The target is Enterocin A Immunity from Weissella: MGDSMLRQDLRQYLLNFVVKHPKLTVDEGYIISEATDRLQRQKRSQEKEMIDIIRALRQLSYQQHLSQDGWQLLTKLQRKQWIWGVVNTFQLFGH

The starting antibody Fv, numbered sequentially along each chain (H: heavy, L: light, target residues unprefixed): VH: EVTLKESGPALVKPTQTLTLTCTFSGFSVSTSNMLVGWIRQPPGKALEWLANIYWKDYEYYNPSLKNRLTISKDTSKNQVVLTMTNMDPVDTATYYCARRTHLSFEVWGQGTMVTVSS VL: DIQMTQSPSSLSASVGDRVTITCLASEDIYKLLAWYQQKPGKAPKLLIYAASTLQSGVPSRFSGSGSGTDYTLTISSLQPEDFATYYCQQNFNRSLTFGGGTKVEIK

Backbone model:
């Protein structure tokens, strides 16, 4: 319950982010739209989608095309990825 | 200031291919922040989305018209081009181009009326 | 395709009336909806995006609300210049669809 944001549906998180951040660039919106579409239509893991989004946003950053809202998303997703990695490691070693 | 202007023939015969151009001022078709679409409106009827093109040449089409439409960009002329094959009198409409964000069509051209008749 | 059903298809109202136009999506569109105003002989004009965010330069008497499948456009006090046709449009998927339009006529 207190960590519901860490286990929140990535698709729902991304859709809420898009609505709340109208200044996202077209490139950033495209990345999010492709990801939410794949999450809706396919059994692809949320973790794999998060990795791909992070990679795409980093590419925009290297090209100096990442907006302030794009940086905010990237930062939040990287934090989620790190937390997920820690949780997954503890689960593996807990056996 | 960003503006868009449609151009093309006012009259097309049935079975011919329509070619429309959208010319931009105030931004480049080759920028990474470009998403342009085409919308049509038959006289007295609702708006119908036709196609979008993204600066990386990703193209999206109305599924009911997909076989008849091609959208492309011409970076040398700062234009987006729509072609529509096998025109029919039911395709008579005002055709608009518009620049969009991920949330809306924010800037529209004035539209160009295309009549399809013998 | 996501079907967008607008109602009513037309309405007549007096200056000063509160007018409400509805748009129903065939599935959840997560507030990814825009509203446009179109006056006769003119291109459409963006009023609202993201269901409720007013475009710059649009009068505050226009507002949007809704979530899920049900969305509304409200004009709090109808003015003579608001005679137009209004369209909703979903931006949730790549197969963009417009509503059928609502024609607002001044009595």
């Amino acid at each position: 319950m207190g960590d519901s944001m860490l286990r929140q549906d990535l698709r729902q998180y991304l859709l809420n982010f898009v609505v709340k951040h109208p200044k996202l660039t077209v490139d950033e919106g495209y990345i999010i739209s492709e990801a939410t579409d794949r999450l809706q239509r396919q059994k692809r893991s949320q973790e794999k989608e998060m990795i791909d989004i992070i990679r795409a946003l980093r590419q925009l950053s290297y090209q100096q095309h990442l907006s302030q809202d794009g940086w905010q998303l990237l930062t939040k997703l990287q934090r989620k990825q790190w937390i997920w990695g820690v949780v997954n490691t503890f689960q593996l070693f807990g056996h | 200031e960003v503006t868009l202007k449609e151009s093309g023939p006012a009259l097309v015969k049935p079975t011919q291919t329509l070619t429309l151009t959208c010319t931009f001022s105030g931004f480049s078709v080759s920028t990474s922040n470009m998403l342009v679409g085409w919308i049509r409106q038959p006289p007295g009827k609702a708006l119908e989305w036709l196609a979008n093109i993204y600066w990386k040449d990703y193209e999206y089409y109305n599924p009911s018209l997909k076989n008849r439409l091609t959208i492309s960009k011409d970076t040398s002329k700062n234009q987006v081009v729509l072609t529509m094959t096998n025109m029919d009198p039911v395709d008579t409409a005002t055709y608009y181009c518009a620049r969009r964000t991920h949330l809306s069509f924010e800037v529209w051209g004035q539209g160009t009326m295309v009549t399809v008749s013998s | 395709d996501i079907q967008m059903t607008q109602s009513p298809s037309s309405l007549s109202a007096s200056v000063g009336d509160r007018v409400t136009i509805t748009c129903l999506a065939s599935e959840d569109i997560y507030k990814l909806l825009a509203w446009y105003q179109q006056k006769p002989g003119k291109a459409p004009k963006l009023l609202i995006y993201a269901a409720s965010t007013l475009q710059s330069g649009v009068p505050s008497r226009f507002s949007g609300s809704g979530s899920g499948t049900d969305y509304t456009l409200t004009i709090s006090s109808l003015q003579p210049e608001d005679f137009a046709t209004y369209y909703c449009q979903q931006n949730f998927n790549r197969s963009l669809t417009f509503g059928g339009g609502t024609k607002v006529e001044i009595k």

All structures and effects described here come from computational predictions of the binding interface, not from measurements.

## Variant 1: H:32, L:50

With H:S32→T/L:A50→D, the predicted complex seems far more loosely bound than the starting design, our first reference. Originally, H:S32 only grazes D27 and H65, and L:A50 grazes V19. The variant cannot be placed reliably on the target, so its contacts offer no explanation. Neither mutation is kept.

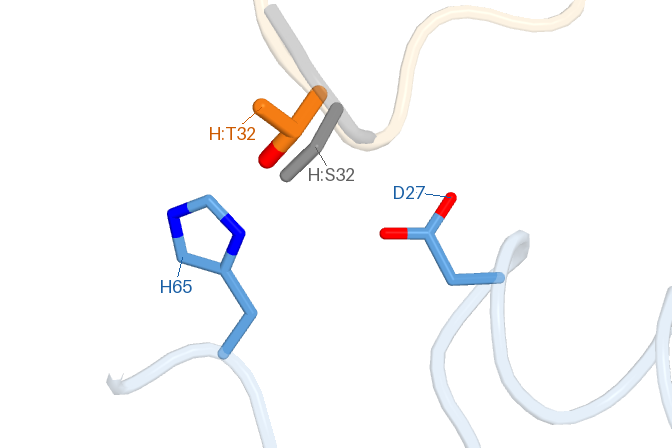
H:S32→T laid onto the starting pose, with the old side chain gray, the new one orange, and target D27 and H65 blue. Dashes in these pictures mark polar contacts in a single prediction; some don't hold up in repeat predictions, and the text doesn't count them.

## Variant 2: H:32, L:30

What H:S32→R/L:Y30→W does is boost predicted binding. Where serine hardly reaches the target, the long, positive arginine forms a salt bridge with D27, hydrogen-bonds to Q63 and H65, and rests against H65. The tryptophan preserves the tyrosine's packing against Q12 and L15 but gives up its hydrogen bond to R11. Elsewhere, L:R94 trades its D37 salt bridge for contact with target Y30.

The new polar contacts plausibly explain the gain, although the mutations are not tested separately. This variant becomes the reference.

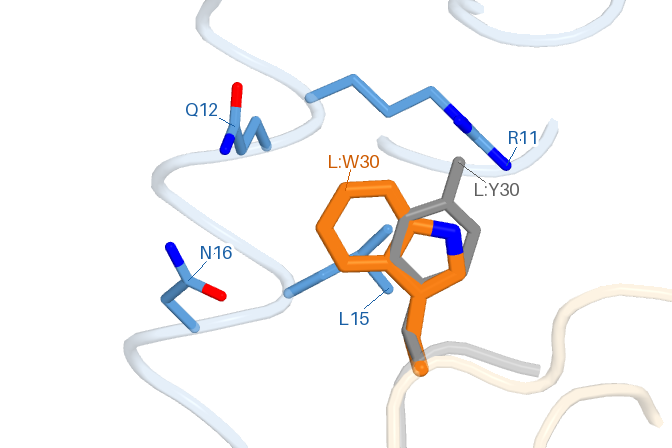
L:Y30→W beside target R11, Q12, L15 and N16.

## Variant 3: H:32, H:54, H:100

Given H:R32→H/H:Y54→R/H:R100→F, we would expect greatly diminished binding. Histidine at H:32 retains only the packing against H65. Arginine at H:54 still lies against V26 and Y30 and replaces a hydrogen bond to D27 with a salt bridge, while H:100 skims V26 either way. H:N33 also loses its hold on D27. Apparently the new salt bridge cannot make up for the disrupted network, and the reference stands.

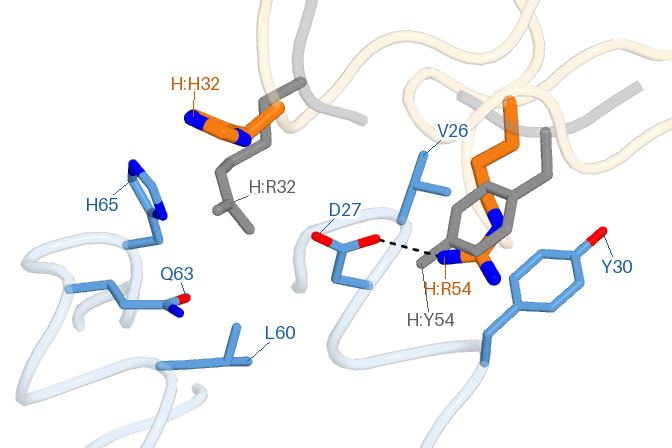
H:Y54→R and H:R32→H among target V26, D27, Y30, Q63 and H65.

## Variant 4: L:30, L:49, L:50

With L:W30→Y/L:Y49→F/L:A50→V, the modelled complex seems about as tightly bound as the reference. The restored tyrosine contacts L15 but not Q12, framework position L:49 draws back from P22, and L:50 loses its faint contact with V19. Tryptophan therefore looks dispensable at L:30, which points indirectly to arginine as the useful change in variant 2. These mutations are not adopted.

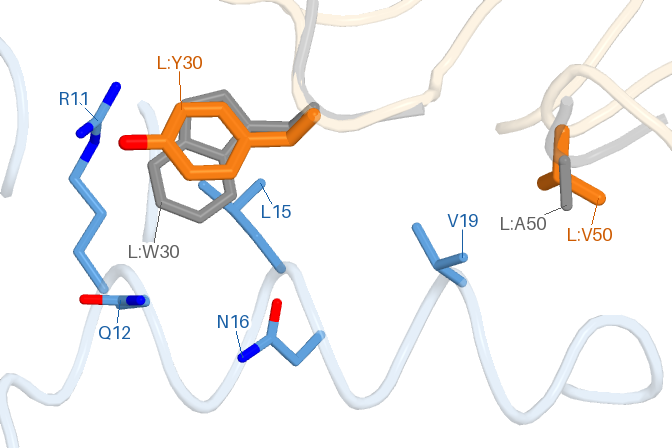
L:W30→Y and L:A50→V near target Q12, L15 and V19.

## Variant 5: H:58, H:103, L:50

The predicted effect of H:Y58→F/H:L103→V/L:A50→P is to reduce binding. Phenylalanine keeps the ring contact with target Y30. The shorter valine loses leucine's contact with P22 and merely brushes V18, while proline settles against V19 and P22, making more contact than alanine. Lost reach at H:103 or proline's backbone constraint could be responsible. The reference is unchanged.

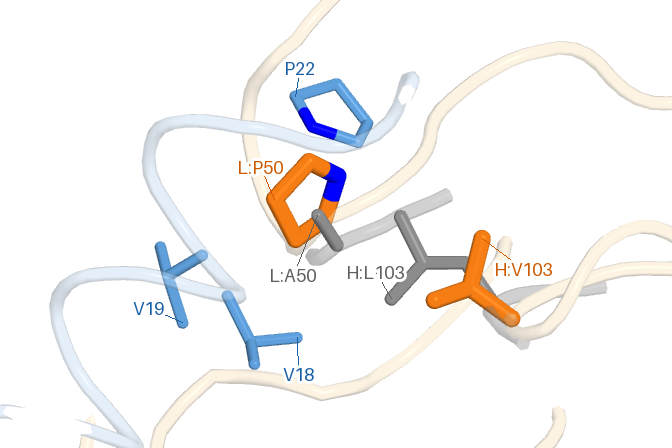
H:L103→V and L:A50→P with target V18, V19 and P22.

## Variant 6: H:33, H:102

Given H:N33→S/H:H102→F, binding is expected to be diminished. H:N33 hydrogen-bonds to the backbone of V26 and D27, whereas serine scarcely reaches V26. Phenylalanine fits against V18, L24 and G29 but cannot reproduce histidine's hydrogen bond to the L24 backbone. L:R94 regains D37, though close to the like-charged R41. Losing partners for the target's backbone is a plausible cost, and the variant is set aside.

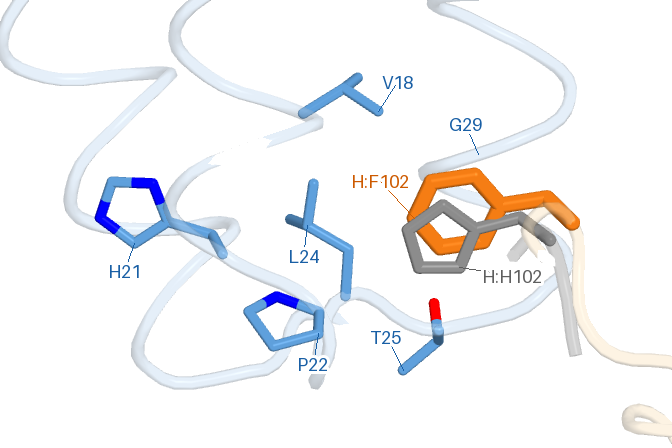
H:H102→F beside target V18, P22, L24 and G29.

## Variant 7: H:32, H:58, L:50

With H:R32→L/H:Y58→V/L:A50→Y, the computed complex seems much more loosely bound. The mutations remove the charge that pairs with D27, take away a ring lying against target Y30, and add bulk near V19. No dependable binding arrangement emerges, so we cannot say which change matters most. None is carried forward.

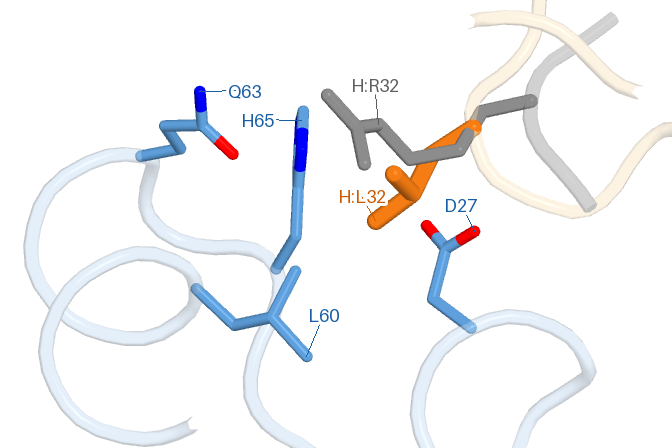
H:R32→L with target D27, L60, Q63 and H65.

## Variant 8: H:32, L:94

What H:R32→K/L:R94→L does is reduce predicted binding. Lysine keeps the positive charge yet only rests against H65, without arginine's salt bridge or hydrogen bonds. H:N33 and H:Y54 lose their hydrogen bonds to D27 as well. Leucine at L:94 touches Y30, S33 and E34 but forfeits the S33 hydrogen bond and E34 salt bridge.

New hydrogen bonds from H:K56 to Q63 and L:E27 to Q40 apparently do not compensate for the losses at both acidic sites. The reference stays.

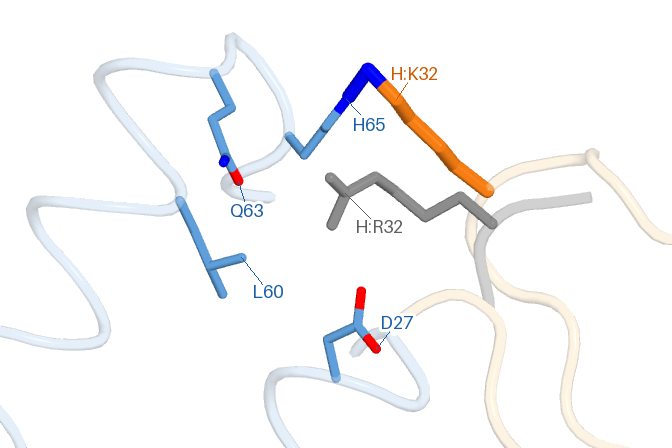
H:R32→K near target D27, L60, Q63 and H65.

## Variant 9: H:102, H:103, L:94

Given H:H102→Y/H:L103→D/L:R94→N, we would expect sharply diminished binding. In the reference, these positions engage the L24 backbone, P22 and E34, respectively. The variant's placement is too uncertain to assign new contacts. A larger ring, a charge beside nonpolar P22 and a missing salt bridge are all possible liabilities, and the mutations are dropped.

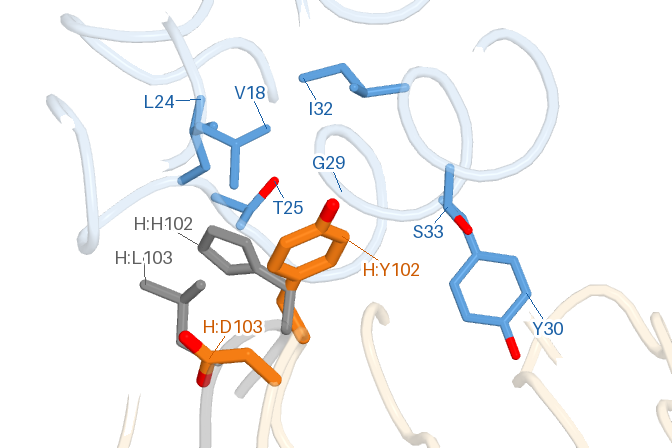
H:H102→Y and H:L103→D among target V18, L24, G29, Y30 and S33.

## Variant 10: H:54, H:103

With H:Y54→L/H:L103→Y, the predicted complex seems about as tightly bound as before. Leucine at H:54 maintains contact with V26 and Y30 but lets go of D27. Tyrosine at H:103 extends the packing from P22 to V18 and L24, and hydrogen-bonds to the backbone of V18 and H21. A gain at one site may offset a loss at the other. We keep the reference.

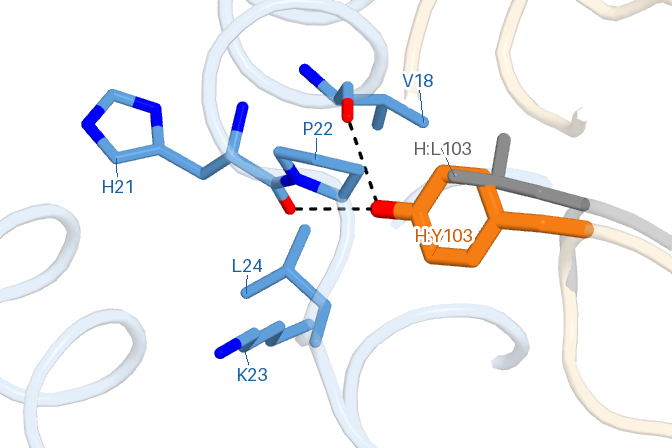
H:L103→Y beside target V18, H21, P22 and L24.

## Variant 11: H:32, H:60, L:31

In the prediction, H:R32→L/H:Y60→D/L:K31→S reduces binding. Leucine still touches H65 but cannot make arginine's polar contacts, and H:N33 again releases D27. Aspartate at H:60 loses a marginal contact with target Y30, and serine at L:31 hardly reaches V19, which lysine lies against. The losses around D27 may contribute, but they are not isolated. The variant is not kept.

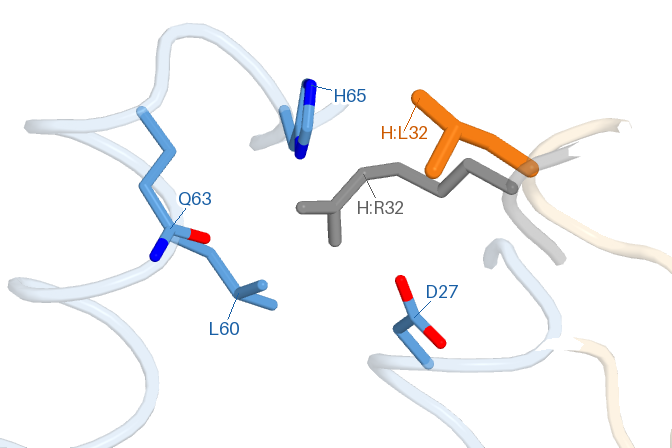
H:R32→L alongside target D27, L60, Q63 and H65.

## Variant 12: H:33, H:102, L:30

Given H:N33→R/H:H102→Y/L:W30→Y, expected binding is greatly diminished. Arginine at H:33 loses the backbone hydrogen bonds to V26 and D27. Tyrosine at H:102 leaves P22 and L24 for V18 and S33, bonding to the backbone of G29 instead of L24. At L:30, contact with Q12 gives way to a hydrogen bond with R11. The new bonds seem poor substitutes for the original grip on the backbone, and the reference holds.

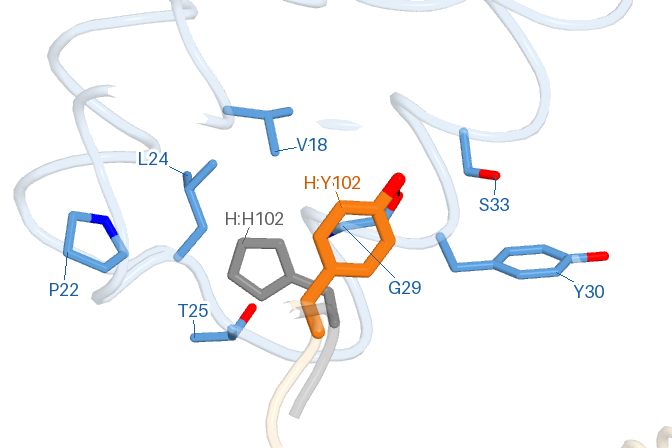
H:H102→Y with target V18, P22, L24, G29 and S33.

## Variant 13: H:33, H:102, L:92

With H:N33→R/H:H102→F/L:F92→S, the modelled complex seems roughly as tightly bound as the reference. The backbone bonds from H:33 and H:102 disappear again, and phenylalanine lies against V26, G29 and Y30. L:92 exchanges packing against L15 for a backbone hydrogen bond with R11, while L:L32 picks up L15 and L:R94 forms a salt bridge with D37.

Compare variants 6 and 12: similar backbone losses are tolerated here, perhaps because the light chain compensates. The reference is retained.

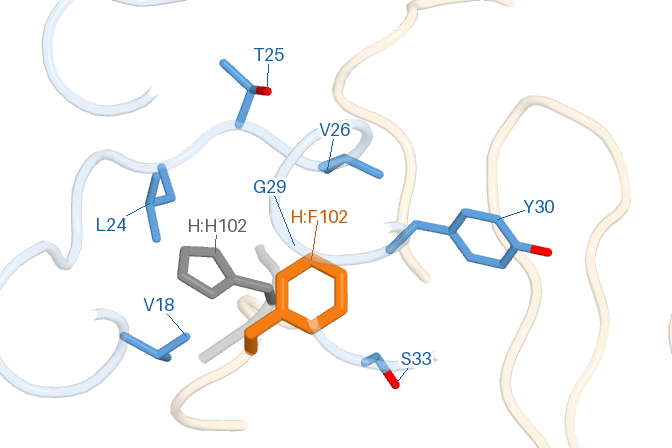
H:H102→F near target L24, V26, G29 and Y30.

## Variant 14: H:32, L:31

What H:R32→G/L:K31→N does is weaken predicted binding. Glycine has no side chain to engage D27, Q63 or H65, and H:N33 loses D27 too. Asparagine at L:31 keeps only a trace of lysine's contact with V19. H:H102 gains hydrogen bonds to the backbone of V18 and H21, seemingly too little in return. Neither mutation is adopted.

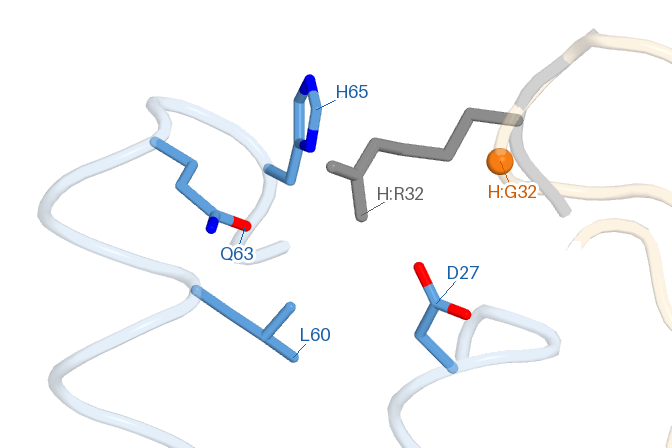
H:R32→G beside target D27, L60, Q63 and H65.

## Variant 15: H:32, H:103, L:94

Given H:R32→S/H:L103→I/L:R94→S, we would expect diminished binding. Isoleucine preserves the contact with P22, but the short serines lose the salt bridges to D27 and E34 along with the arginines' hydrogen bonds. As in variant 8, weakening both acidic sites together is the likely cost. The reference remains.

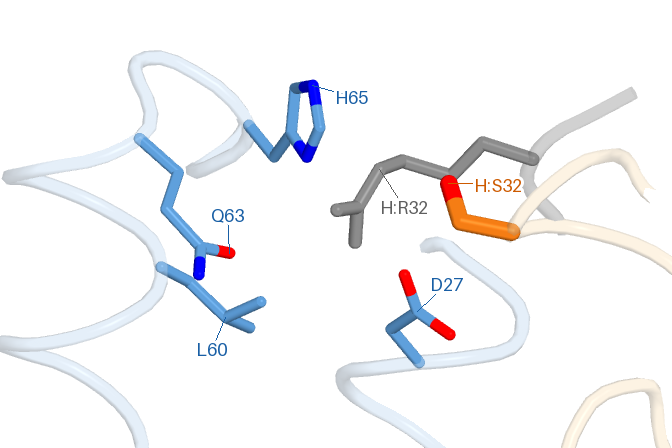
H:R32→S with target D27, L60, Q63 and H65.

## Variant 16: H:58, H:102, L:92

With H:Y58→H/H:H102→N/L:F92→V, the predicted complex seems more tightly bound. Histidine at H:58 keeps a ring against target Y30 and adds a hydrogen bond to it. Asparagine at H:102 gives up histidine's packing but bonds to the backbone of T25 as well as L24. Valine still covers L15, now joined by L:L32, although L:K31 loses V19 and L:R94 loses target Y30.

A compact amide is well suited to the exposed backbone of a loop, but no single mutation can be credited. All three enter the new reference.

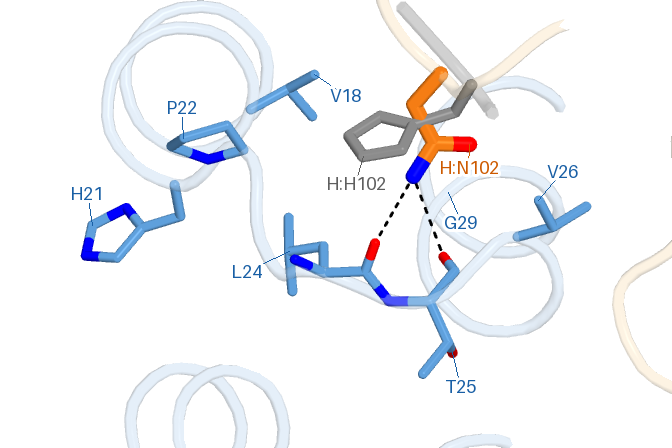
H:H102→N among target P22, L24, T25 and G29.

## Variant 17: H:32, H:60, L:93

What H:R32→E/H:Y60→H/L:N93→S does, basically, is leave predicted binding as it was. Glutamate still touches H65 but loses the D27 salt bridge, and H:N33 loses its bond to the D27 backbone. However, H:K56 now pairs with D27, which may explain why the charge reversal is tolerated. Histidine at H:60 reproduces tyrosine's contact with Y30 and hydrogen bond to E34, while serine at L:93 drops a hydrogen bond to Q40. Variant 16 stays the reference.

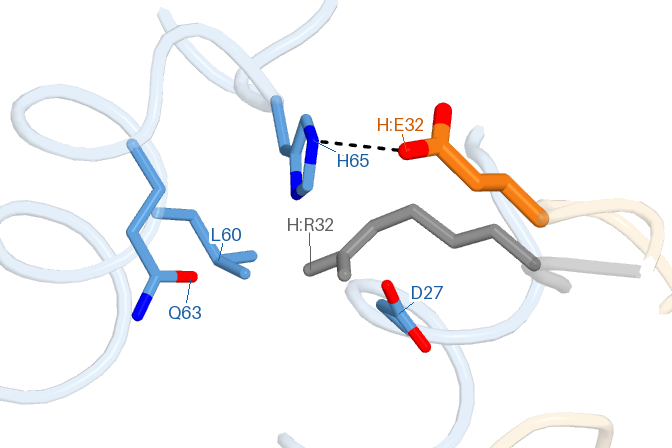
H:R32→E near target D27, L60, Q63 and H65.

## Variant 18: H:32, L:27

Given H:R32→T/L:E27→L, binding is expected to be essentially unaltered. Threonine only brushes D27 and H65, H:N33 loses its D27 backbone bond, and leucine gives up a faint contact with Q40. Once more H:K56 takes over the salt bridge, suggesting that in this background D27 can accept its positive partner from either position. The mutations are not kept.

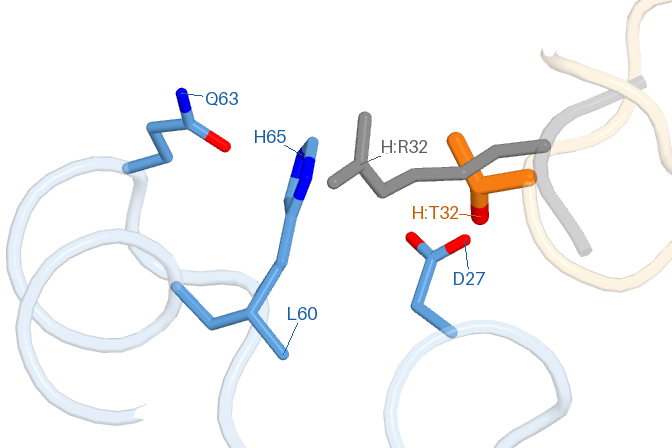
H:R32→T beside target D27, L60, Q63 and H65.

## What the target wants

The best design is variant 16, which carries H:S32→R/H:Y58→H/H:H102→N/L:Y30→W/L:F92→V and is predicted to bind far better than the start: VH: EVTLKESGPALVKPTQTLTLTCTFSGFSVSTRNMLVGWIRQPPGKALEWLANIYWKDHEYYNPSLKNRLTISKDTSKNQVVLTMTNMDPVDTATYYCARRTNLSFEVWGQGTMVTVSS VL: DIQMTQSPSSLSASVGDRVTITCLASEDIWKLLAWYQQKPGKAPKLLIYAASTLQSGVPSRFSGSGSGTDYTLTISSLQPEDFATYYCQQNVNRSLTFGGGTKVEIK

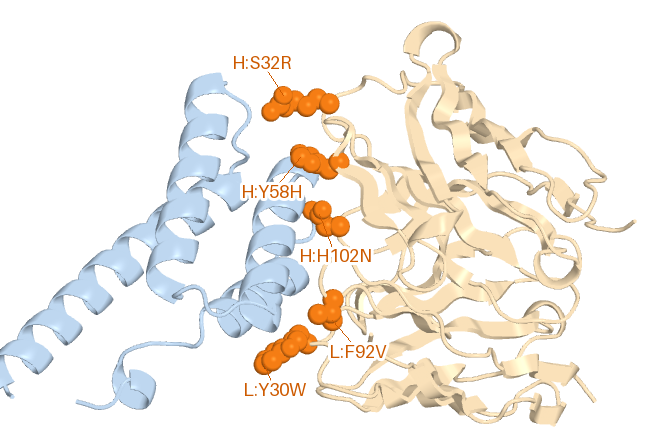
The whole final complex, with the target pale blue, the binder pale orange, and side chains that differ from the start as orange spheres.

The predictions favor a polar network around target D27: a salt bridge from H:R32, supported by hydrogen bonds from the aromatic H:Y54 and H:W55. Variants that replace this arginine hold their ground only where H:K56 takes over the bridge. The backbone from L24 to D27 is well served by compact hydrogen-bonding side chains, with asparagine at both H:33 and H:102.

Around target Y30 and E34, the favored residues are rings that can also hydrogen-bond: histidine at H:58, and tyrosine or histidine at H:60. L:R94 supplies a positive charge for E34 and D37 despite nearby R41, and L:N93 bonds to Q40. Nonpolar contacts complete the interface, with H:L35 on V26, H:L103 and L:Y49 on P22, and L:W30, L:L32 and L:V92 around L15. Tyrosine appears acceptable at L:30 and H:103.

The predictions argue against stripping the positive partners from both acidic sites, and against giving up backbone hydrogen bonds without compensation. Tyrosine at H:102, valine or aspartate at H:103, and aspartate, proline or tyrosine at L:50 appear only in variants predicted to bind more weakly. Each comes with other mutations, so these are cautions about combinations more than verdicts on single residues.